# Mutating a minibinder against an archaeal Roadblock/LAMTOR2 domain-containing protein

The target is a Roadblock/LAMTOR2 domain-containing protein from Archaea.

Target sequence: MAVAVEALRKLLHDFNARTGSKMSAIVSRSGVPVAWVLPDDAQVDNFATMAATLLGALEVIYATMKANPPTHVTVESEGGILSVREVTGKMFFVAMAERRSPALVRAIDEVIAKAKGLTS

Starting binder sequence: HPTEEDLDALLERRGVTDLFEEVKNELVDAYKKAKAAGDKDKAREVKAKIDFLKGLYANVKKNLVADMDELTDDQVVKIARLHVDLMRKFFQAQ

Backbone model:
């Protein structure tokens, strides 16, 4: 597991550098941070919990509508693009990038694919 | 593997259940007030908030049960408290 976590951290670091993202993480659905690259590591528990709560709220909303849970969440604001993506049934990827682009979407797809391989 | 009953016992013992009930009961009180005032639209609105809050908590517990065999009791309680604190901020009564 320690080797997988280091590989995930490098993956996130490279993602941030390629996309201009300020932060990225892989988090369990319960809110346990697995790997992260954040501006302030002291906030990791709060960040992980808030991301898990956001995804959980969306899952409740979709269940109310009798729809399958979302697999892709994108939130656009002046502060950037927040992306949440499923990695496995237990884990998800979250990142904050400066702007939406096809290159960002492709970079996220690559991170998801690699993270699945590292956490299997 | 830990069960939801194991989680419920831990959360009750460590005071997390009481924290959640405080958030819910503020909404229940608001619901009763709206009903007593005959404000059907407000009552409907508050009822939906209660249902959503209960769904959020159920989802947190489901995900915690799935992770409990990899976490200490202290870690489980810390995570649950953070979720309930966030719920309280979202659902504070007007």

All structures and binding outcomes described here come from computation, and none has been measured.

## 1. Leu56→Glu and Leu82→Tyr

Each variant is compared with its parent, the best design so far, which here is the starting binder. Leu56, in binder helix 3, rests against target Ala57, and Leu82, in helix 4, against target Thr49.

Predicted affinity decreases sharply, and the parent is kept. The variant cannot be placed reliably on the target. A charge beside alanine's methyl group or a bulky ring beside threonine could each be responsible.

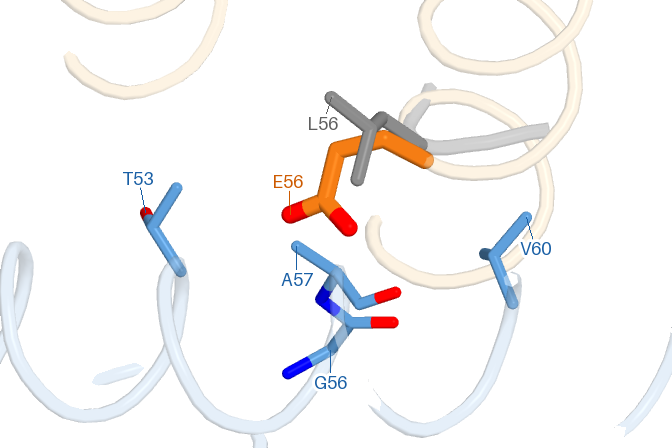
Leu56→Glu near target Thr53, Gly56, Ala57 and Val60, with the old side chain in gray, the new one in orange and target residues in blue. Throughout, dashed lines are the polar contacts of just the one model drawn; the discussion ignores those that don't recur across predictions.

## 2. Phe52→Lys and Gly55→Val

In binder helix 3, Phe52 covers target Ala57, Val60 and Ile61, while Gly55 only grazes Val60.

The pair is predicted to destabilize the complex and is dropped. No dependable binding geometry emerges. Lysine is probably a poor partner for this nonpolar patch, though valine may also crowd a spot that held no side chain.

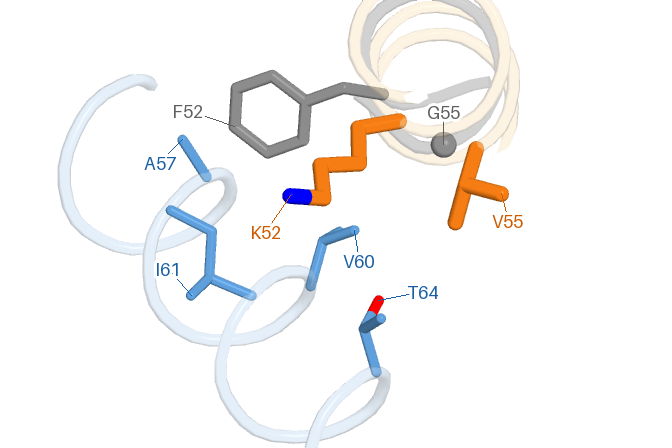
Phe52→Lys and Gly55→Val near target Ala57, Val60, Ile61 and Thr64.

## 3. Phe52→His and Lys78→Arg

Binder Phe52 lies on that same nonpolar patch, and Lys78, in helix 4, forms a salt bridge with target Asp45.

Predicted affinity decreases, so the parent stays. The modelled arrangement is too uncertain to read contacts from. Arginine preserves the positive charge, which makes the smaller, more polar histidine ring the likelier culprit, but neither mutation is tested alone.

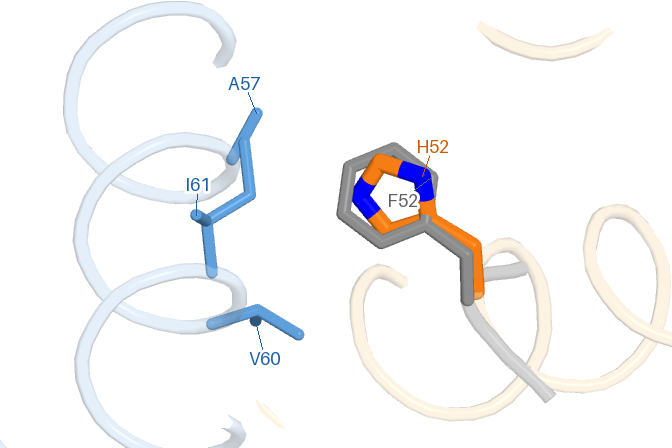
Phe52→His near target Ala57, Val60 and Ile61.

## 4. Leu86→Asn

Leu86, in binder helix 4, sits against target Met50 and Thr53.

This mutation is predicted to stabilize the complex greatly, and the variant becomes the parent. Asn86 keeps those contacts and adds a hydrogen bond to Thr53. Threonine carries a hydroxyl as well as a methyl group, so the amide likely satisfies a polar group that leucine could only cover.

Elsewhere, binder Leu56, Lys78 and His83 gain packing against target Gly56, Asp45 and Ala52, respectively. Hydrogen bonds are lost from binder Asn63 to the backbone of target Arg29, and from the backbone of binder Ala66 to target Lys90.

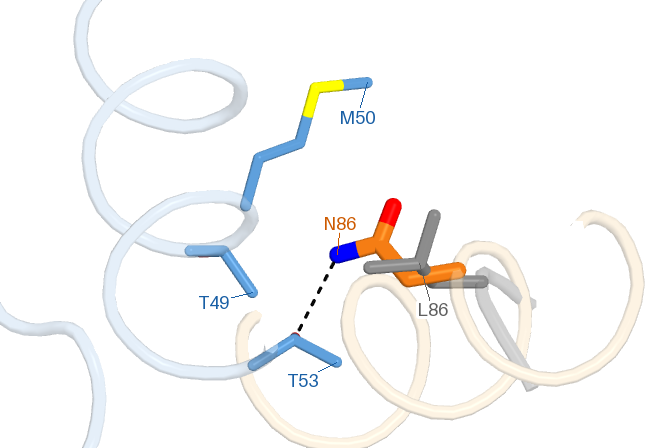
Leu86→Asn near target Thr49, Met50 and Thr53.

## 5. Leu56→Lys and Asn86→Tyr

Binder Leu56 now lies across target Gly56 and Ala57. Binder Asn86 touches target Met50 and hydrogen-bonds to Thr53.

A large decrease in predicted affinity rules the variant out, and its position on the target is unresolved. Lysine brings charge to a nonpolar surface, as glutamate did, while tyrosine may be too long to reproduce asparagine's bond. Either could explain the loss.

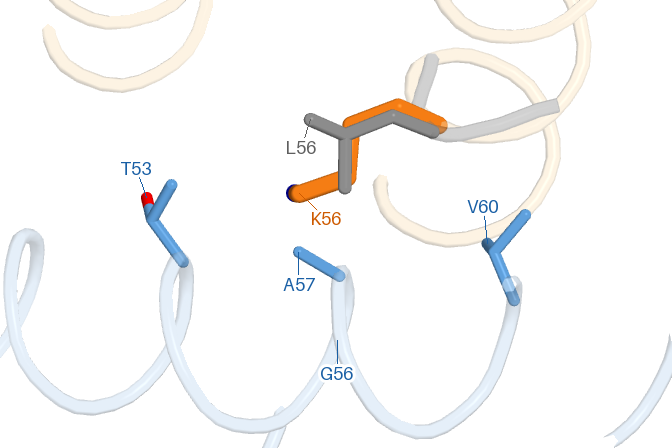
Leu56→Lys near target Thr53, Gly56, Ala57 and Val60.

## 6. Asp67→Ser

Asp67, in binder helix 3, hydrogen-bonds to target Ser28 and Ser30, where a strand runs into a loop.

The complex is predicted to be strongly destabilized, and Asp67 is retained. The model finds no convincing placement for the variant. A carboxylate can accept hydrogen bonds from neighboring hydroxyls at once, and the shorter, uncharged serine probably cannot span them.

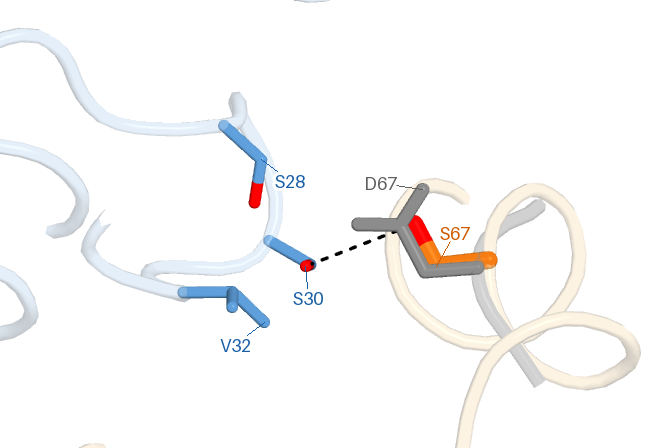
Asp67→Ser near target Ser28, Ser30 and Val32.

## 7. Leu82→Gln

In the current parent, binder Leu82 nestles against target Asp45 and Thr49.

Predicted affinity decreases steeply, leaving the parent in place. Gln82 touches Thr49 but not Asp45. Binder Lys78 also loses its packing against Asp45, although binder Asp67 gains a salt bridge with target Lys90. Leucine's branched, nonpolar shape seems to fill this space better than an amide, and may help hold Lys78 in position.

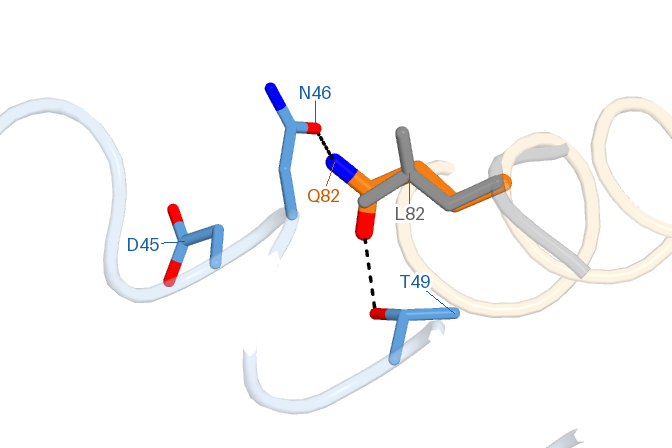
Leu82→Gln near target Asp45, Asn46 and Thr49.

## 8. Phe52→Met and His83→Asn

Binder Phe52 covers target Ala57, Val60 and Ile61. His83, in binder helix 4, contacts target Ala52 and Thr53, and hydrogen-bonds to Thr53 and the backbone of Ser30.

Together the mutations are predicted to destabilize the complex severely, and neither is kept. No trustworthy complex is modelled. Asparagine may be too short to link the target's loop and helix as histidine does, and methionine gives up a flat aromatic face.

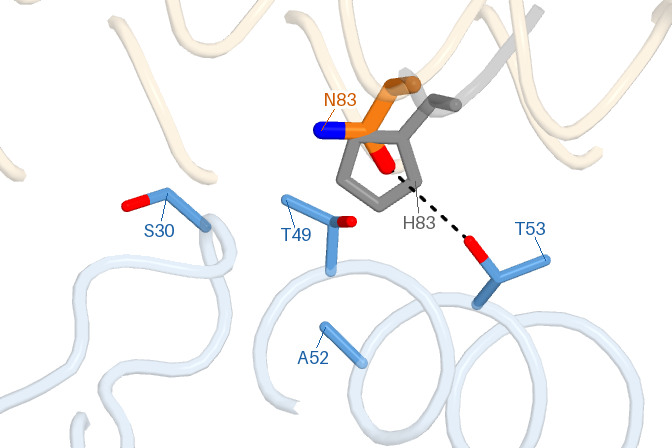
His83→Asn near target Ser30, Thr49, Ala52 and Thr53.

## 9. Ile79→Ala and Lys89→Ala

Both residues are in binder helix 4. Ile79 lightly brushes target Ser30, Val32 and Thr49, and Lys89 just reaches target Met50.

Predicted affinity decreases, and the variant is set aside. Ala79 keeps faint contact with the same residues, Ala89 has no lasting contact, and the backbone of binder Ala66 regains its hydrogen bond to target Lys90. These changes explain little, though trimming isoleucine could leave a cavity.

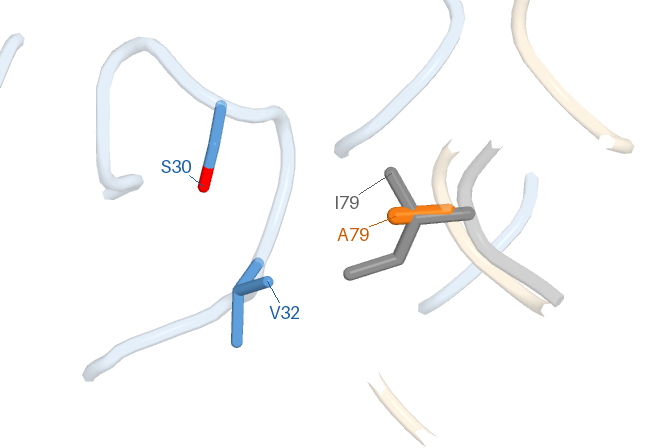
Ile79→Ala near target Ser30 and Val32.

## 10. Lys78→Phe and His83→Leu

Binder Lys78 pairs with target Asp45, while binder His83 hydrogen-bonds to target Thr53 and the Ser30 backbone.

The parent stands, because predicted affinity decreases greatly. The variant has no well-defined binding mode. Neither new side chain can form a salt bridge or hydrogen bond, so polar target groups are probably left without partners.

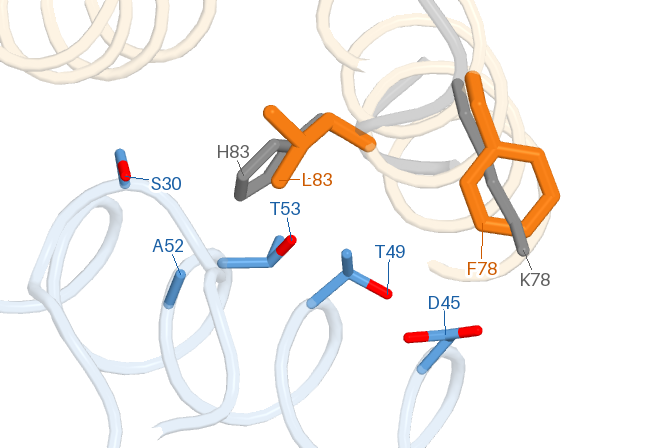
His83→Leu and Lys78→Phe near target Ser30, Asp45, Thr49, Ala52 and Thr53.

## 11. Phe90→Met

Phe90, near the end of binder helix 4, leans on target Thr53.

Predicted affinity increases, making this variant the parent. Met90 only skims target Thr53 and Ala57, so more contact does not account for the gain. A flexible side chain may simply fit this space more easily than a rigid ring.

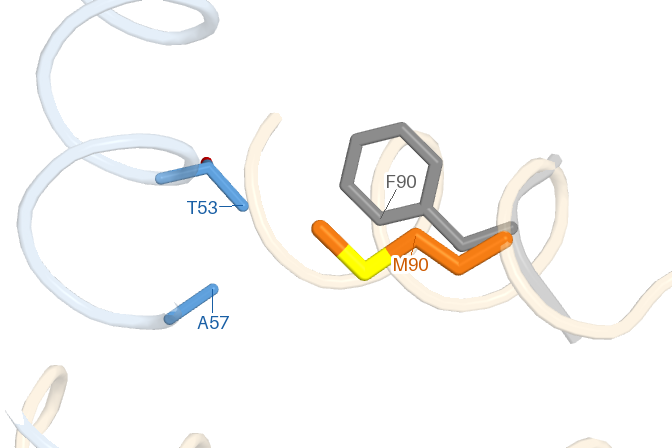
Phe90→Met near target Thr53 and Ala57.

## 12. Ala66→Pro

Ala66, in binder helix 3, makes marginal contact with target Lys90.

Proline is predicted to destabilize the complex and is not carried forward. It makes no persistent target contact. Binder Leu56 trades target Gly56 for Val60, and binder Asn59 gains a hydrogen bond to target Glu59. Proline lacks a backbone NH and restricts the chain, so it may distort helix 3.

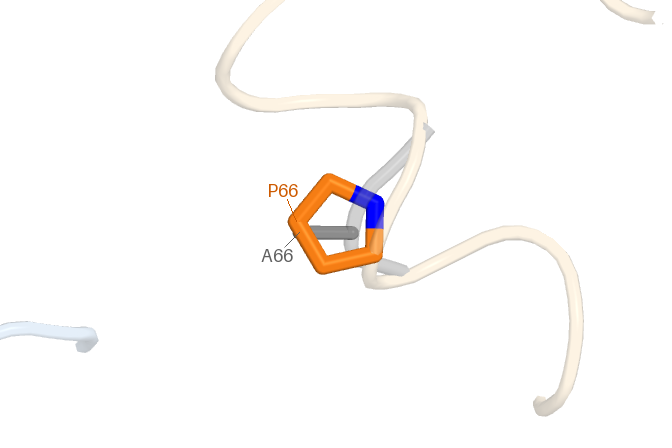
Ala66→Pro, with no target residue close enough to draw.

## 13. Lys89→Ala and Phe91→Leu

In this parent, neither of these binder helix 4 residues touches the target consistently.

The pair is predicted to stabilize the complex, and both mutations enter the parent. Ala89 and Leu91 also lack lasting target contacts, but binder Asn59 gains a hydrogen bond to target Glu59. That bond also appeared in variant 12, so it is a weak explanation. The effect may be indirect and cannot be assigned to either mutation.

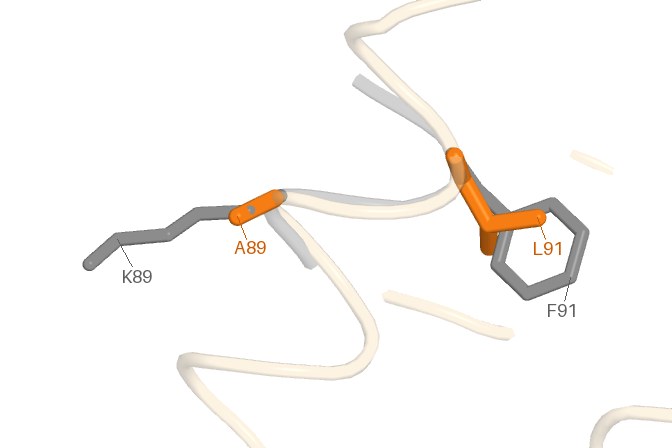
Lys89→Ala and Phe91→Leu, with no target residue close enough to draw.

## 14. Ile79→Ala and Leu82→Asn

Binder Ile79 lies at the fringe of target Ser30, Val32 and Thr49. One helical turn along, Leu82 presses against target Asp45 and Thr49.

Predicted affinity decreases markedly, and the variant is discarded. How it would sit on the target is unclear. Removing nonpolar bulk from adjacent turns plausibly hollows out this face of helix 4.

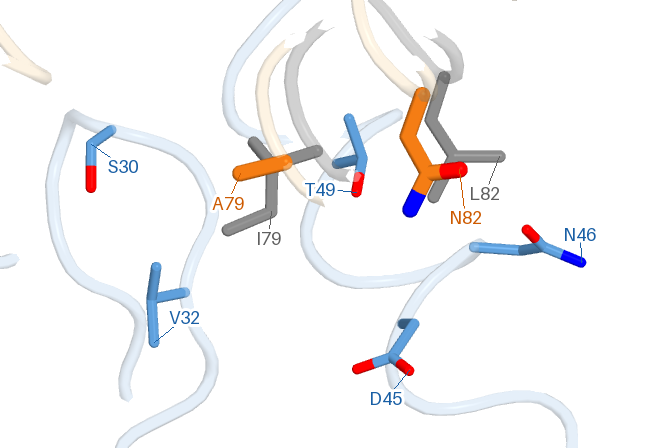
Leu82→Asn and Ile79→Ala near target Ser30, Val32, Asp45, Asn46 and Thr49.

## 15. Leu82→Asn

Here binder Leu82, which contacts target Asp45 and Thr49, is mutated alone.

The mutation is predicted to destabilize the complex, so leucine stays. Like glutamine, Asn82 keeps Thr49 and loses Asp45, again suggesting that an amide fills this site poorly. The loss is smaller than in variant 14, implying that Ile79 matters despite its light contacts.

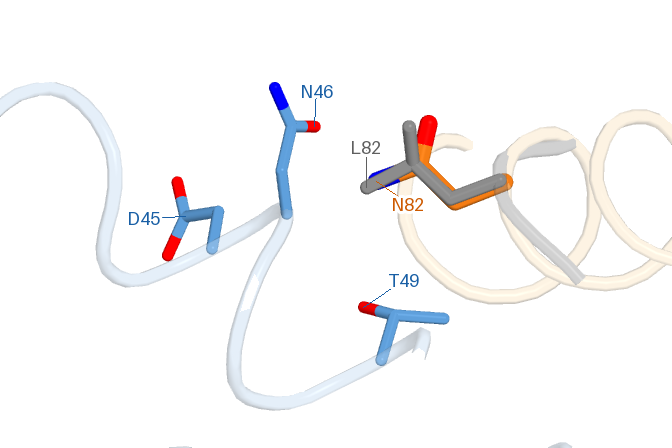
Leu82→Asn near target Asp45, Asn46 and Thr49.

## 16. Leu82→Asn and Asn86→Leu

These mutations exchange two binder side chains. Leu82 meets target Asp45 and Thr49, while Asn86 touches target Met50 and hydrogen-bonds to Thr53.

There is a large decrease in predicted affinity, and the parent is unchanged. The variant settles into no reliable orientation. It fares worse than Leu82→Asn alone, consistent with the value of the bond to Thr53. The same amide apparently helps at position 86 and hurts one turn away.

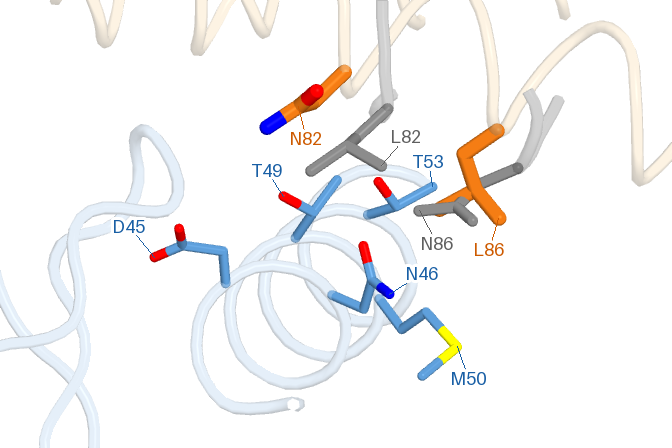
Asn86→Leu and Leu82→Asn near target Asp45, Asn46, Thr49, Met50 and Thr53.

## 17. Leu19→Glu

Leu19, in binder helix 2, has no regular contact with the target.

Predicted affinity is essentially unchanged, and the parent is kept. Glu19 does not engage the target either, which probably explains why the added charge makes so little difference.

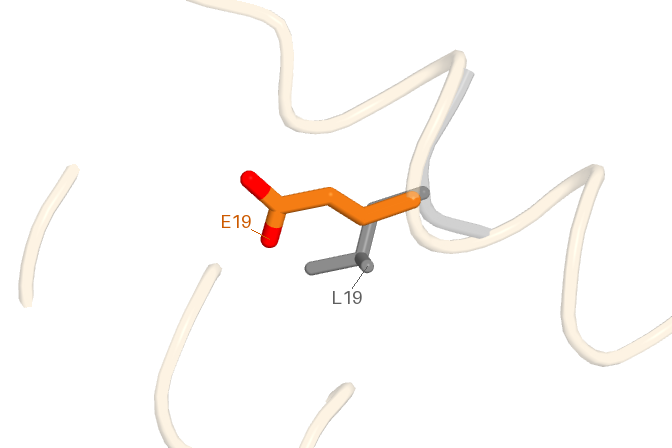
Leu19→Glu, with no target residue close enough to draw.

## 18. Phe52→Trp and Asn59→Leu

In binder helix 3, Phe52 rests on target Ala57, Val60 and Ile61, and Asn59 hydrogen-bonds to target Glu59.

Predicted affinity increases, and this variant becomes the parent. Trp52 keeps Ala57 and Val60, gives up Ile61, and hydrogen-bonds to the Ala57 backbone. Leu59 replaces the polar bond with packing against target Gly56 and Glu59, and binder Met90 now sits firmly on Ala57.

Tryptophan offers a broad nonpolar face together with an NH donor, and leucine can cover the surface that glycine leaves open. Either or both may supply the gain.

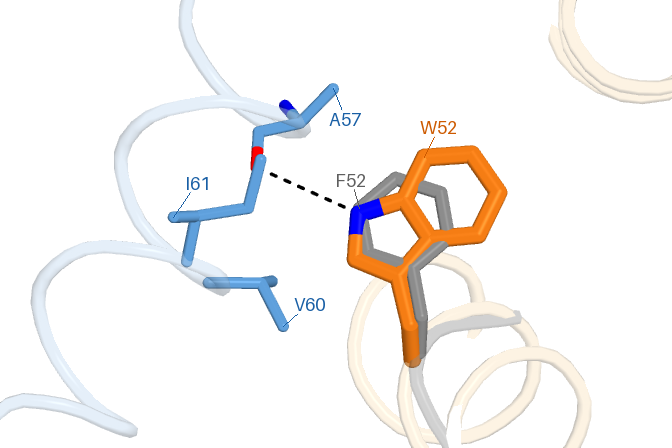
Phe52→Trp near target Ala57, Val60 and Ile61.

## 19. Asn63→Met

Asn63, in binder helix 3, fits against Arg29 and Ser30 in the target's loop.

Methionine is predicted to destabilize the complex heavily and is rejected. No credible docked structure results. The longer, nonpolar side chain probably suits this polar loop less well than a compact amide.

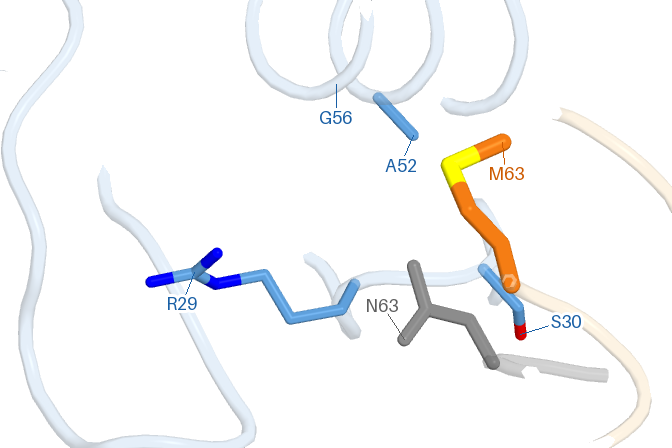
Asn63→Met near target Arg29, Ser30, Ala52 and Gly56.

## The resulting design

Variant 18 is the best design overall. It carries Phe52→Trp, Asn59→Leu, Leu86→Asn, Lys89→Ala, Phe90→Met and Phe91→Leu. Its predicted affinity is much higher than the starting binder's, and its interface is modelled with confidence.

Final binder sequence: HPTEEDLDALLERRGVTDLFEEVKNELVDAYKKAKAAGDKDKAREVKAKIDWLKGLYALVKKNLVADMDELTDDQVVKIARLHVDNMRAMLQAQ

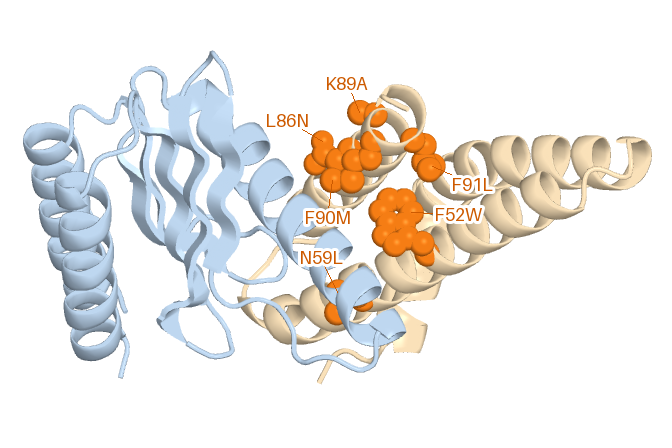
The whole final complex, with the target in pale blue, the binder in pale orange and side chains that differ from the start as orange spheres.

## What this target wants from a binder

The predictions favor nonpolar cover over the target helix from Leu54 to Val60, supplied by binder Trp52, Leu56, Leu59 and Met90. Position 52 appears to suit a large aromatic ring and position 90 a flexible chain. The evidence for positions 52, 56 and 59 comes only from paired mutations.

Around target Thr53, the predictions favor hydrogen-bonding side chains: binder Asn86, and His83, which also reaches the Ser30 backbone. The target's Ser28 and Ser30 are best met by binder Asp67, with compact Asn63 beside Arg29. Binder Leu64, Leu71 and Ile79 pack around this loop. Near target Asp45 and Thr49, the favored arrangement is a positive charge at binder position 78 and leucine at 82.

The predictions argue against shortening Asp67, an amide at 82, methionine at 63, proline at 66, and a return to leucine at 86. Less directly, they caution against charges at 52 or 56, replacing His83 and trimming Ile79.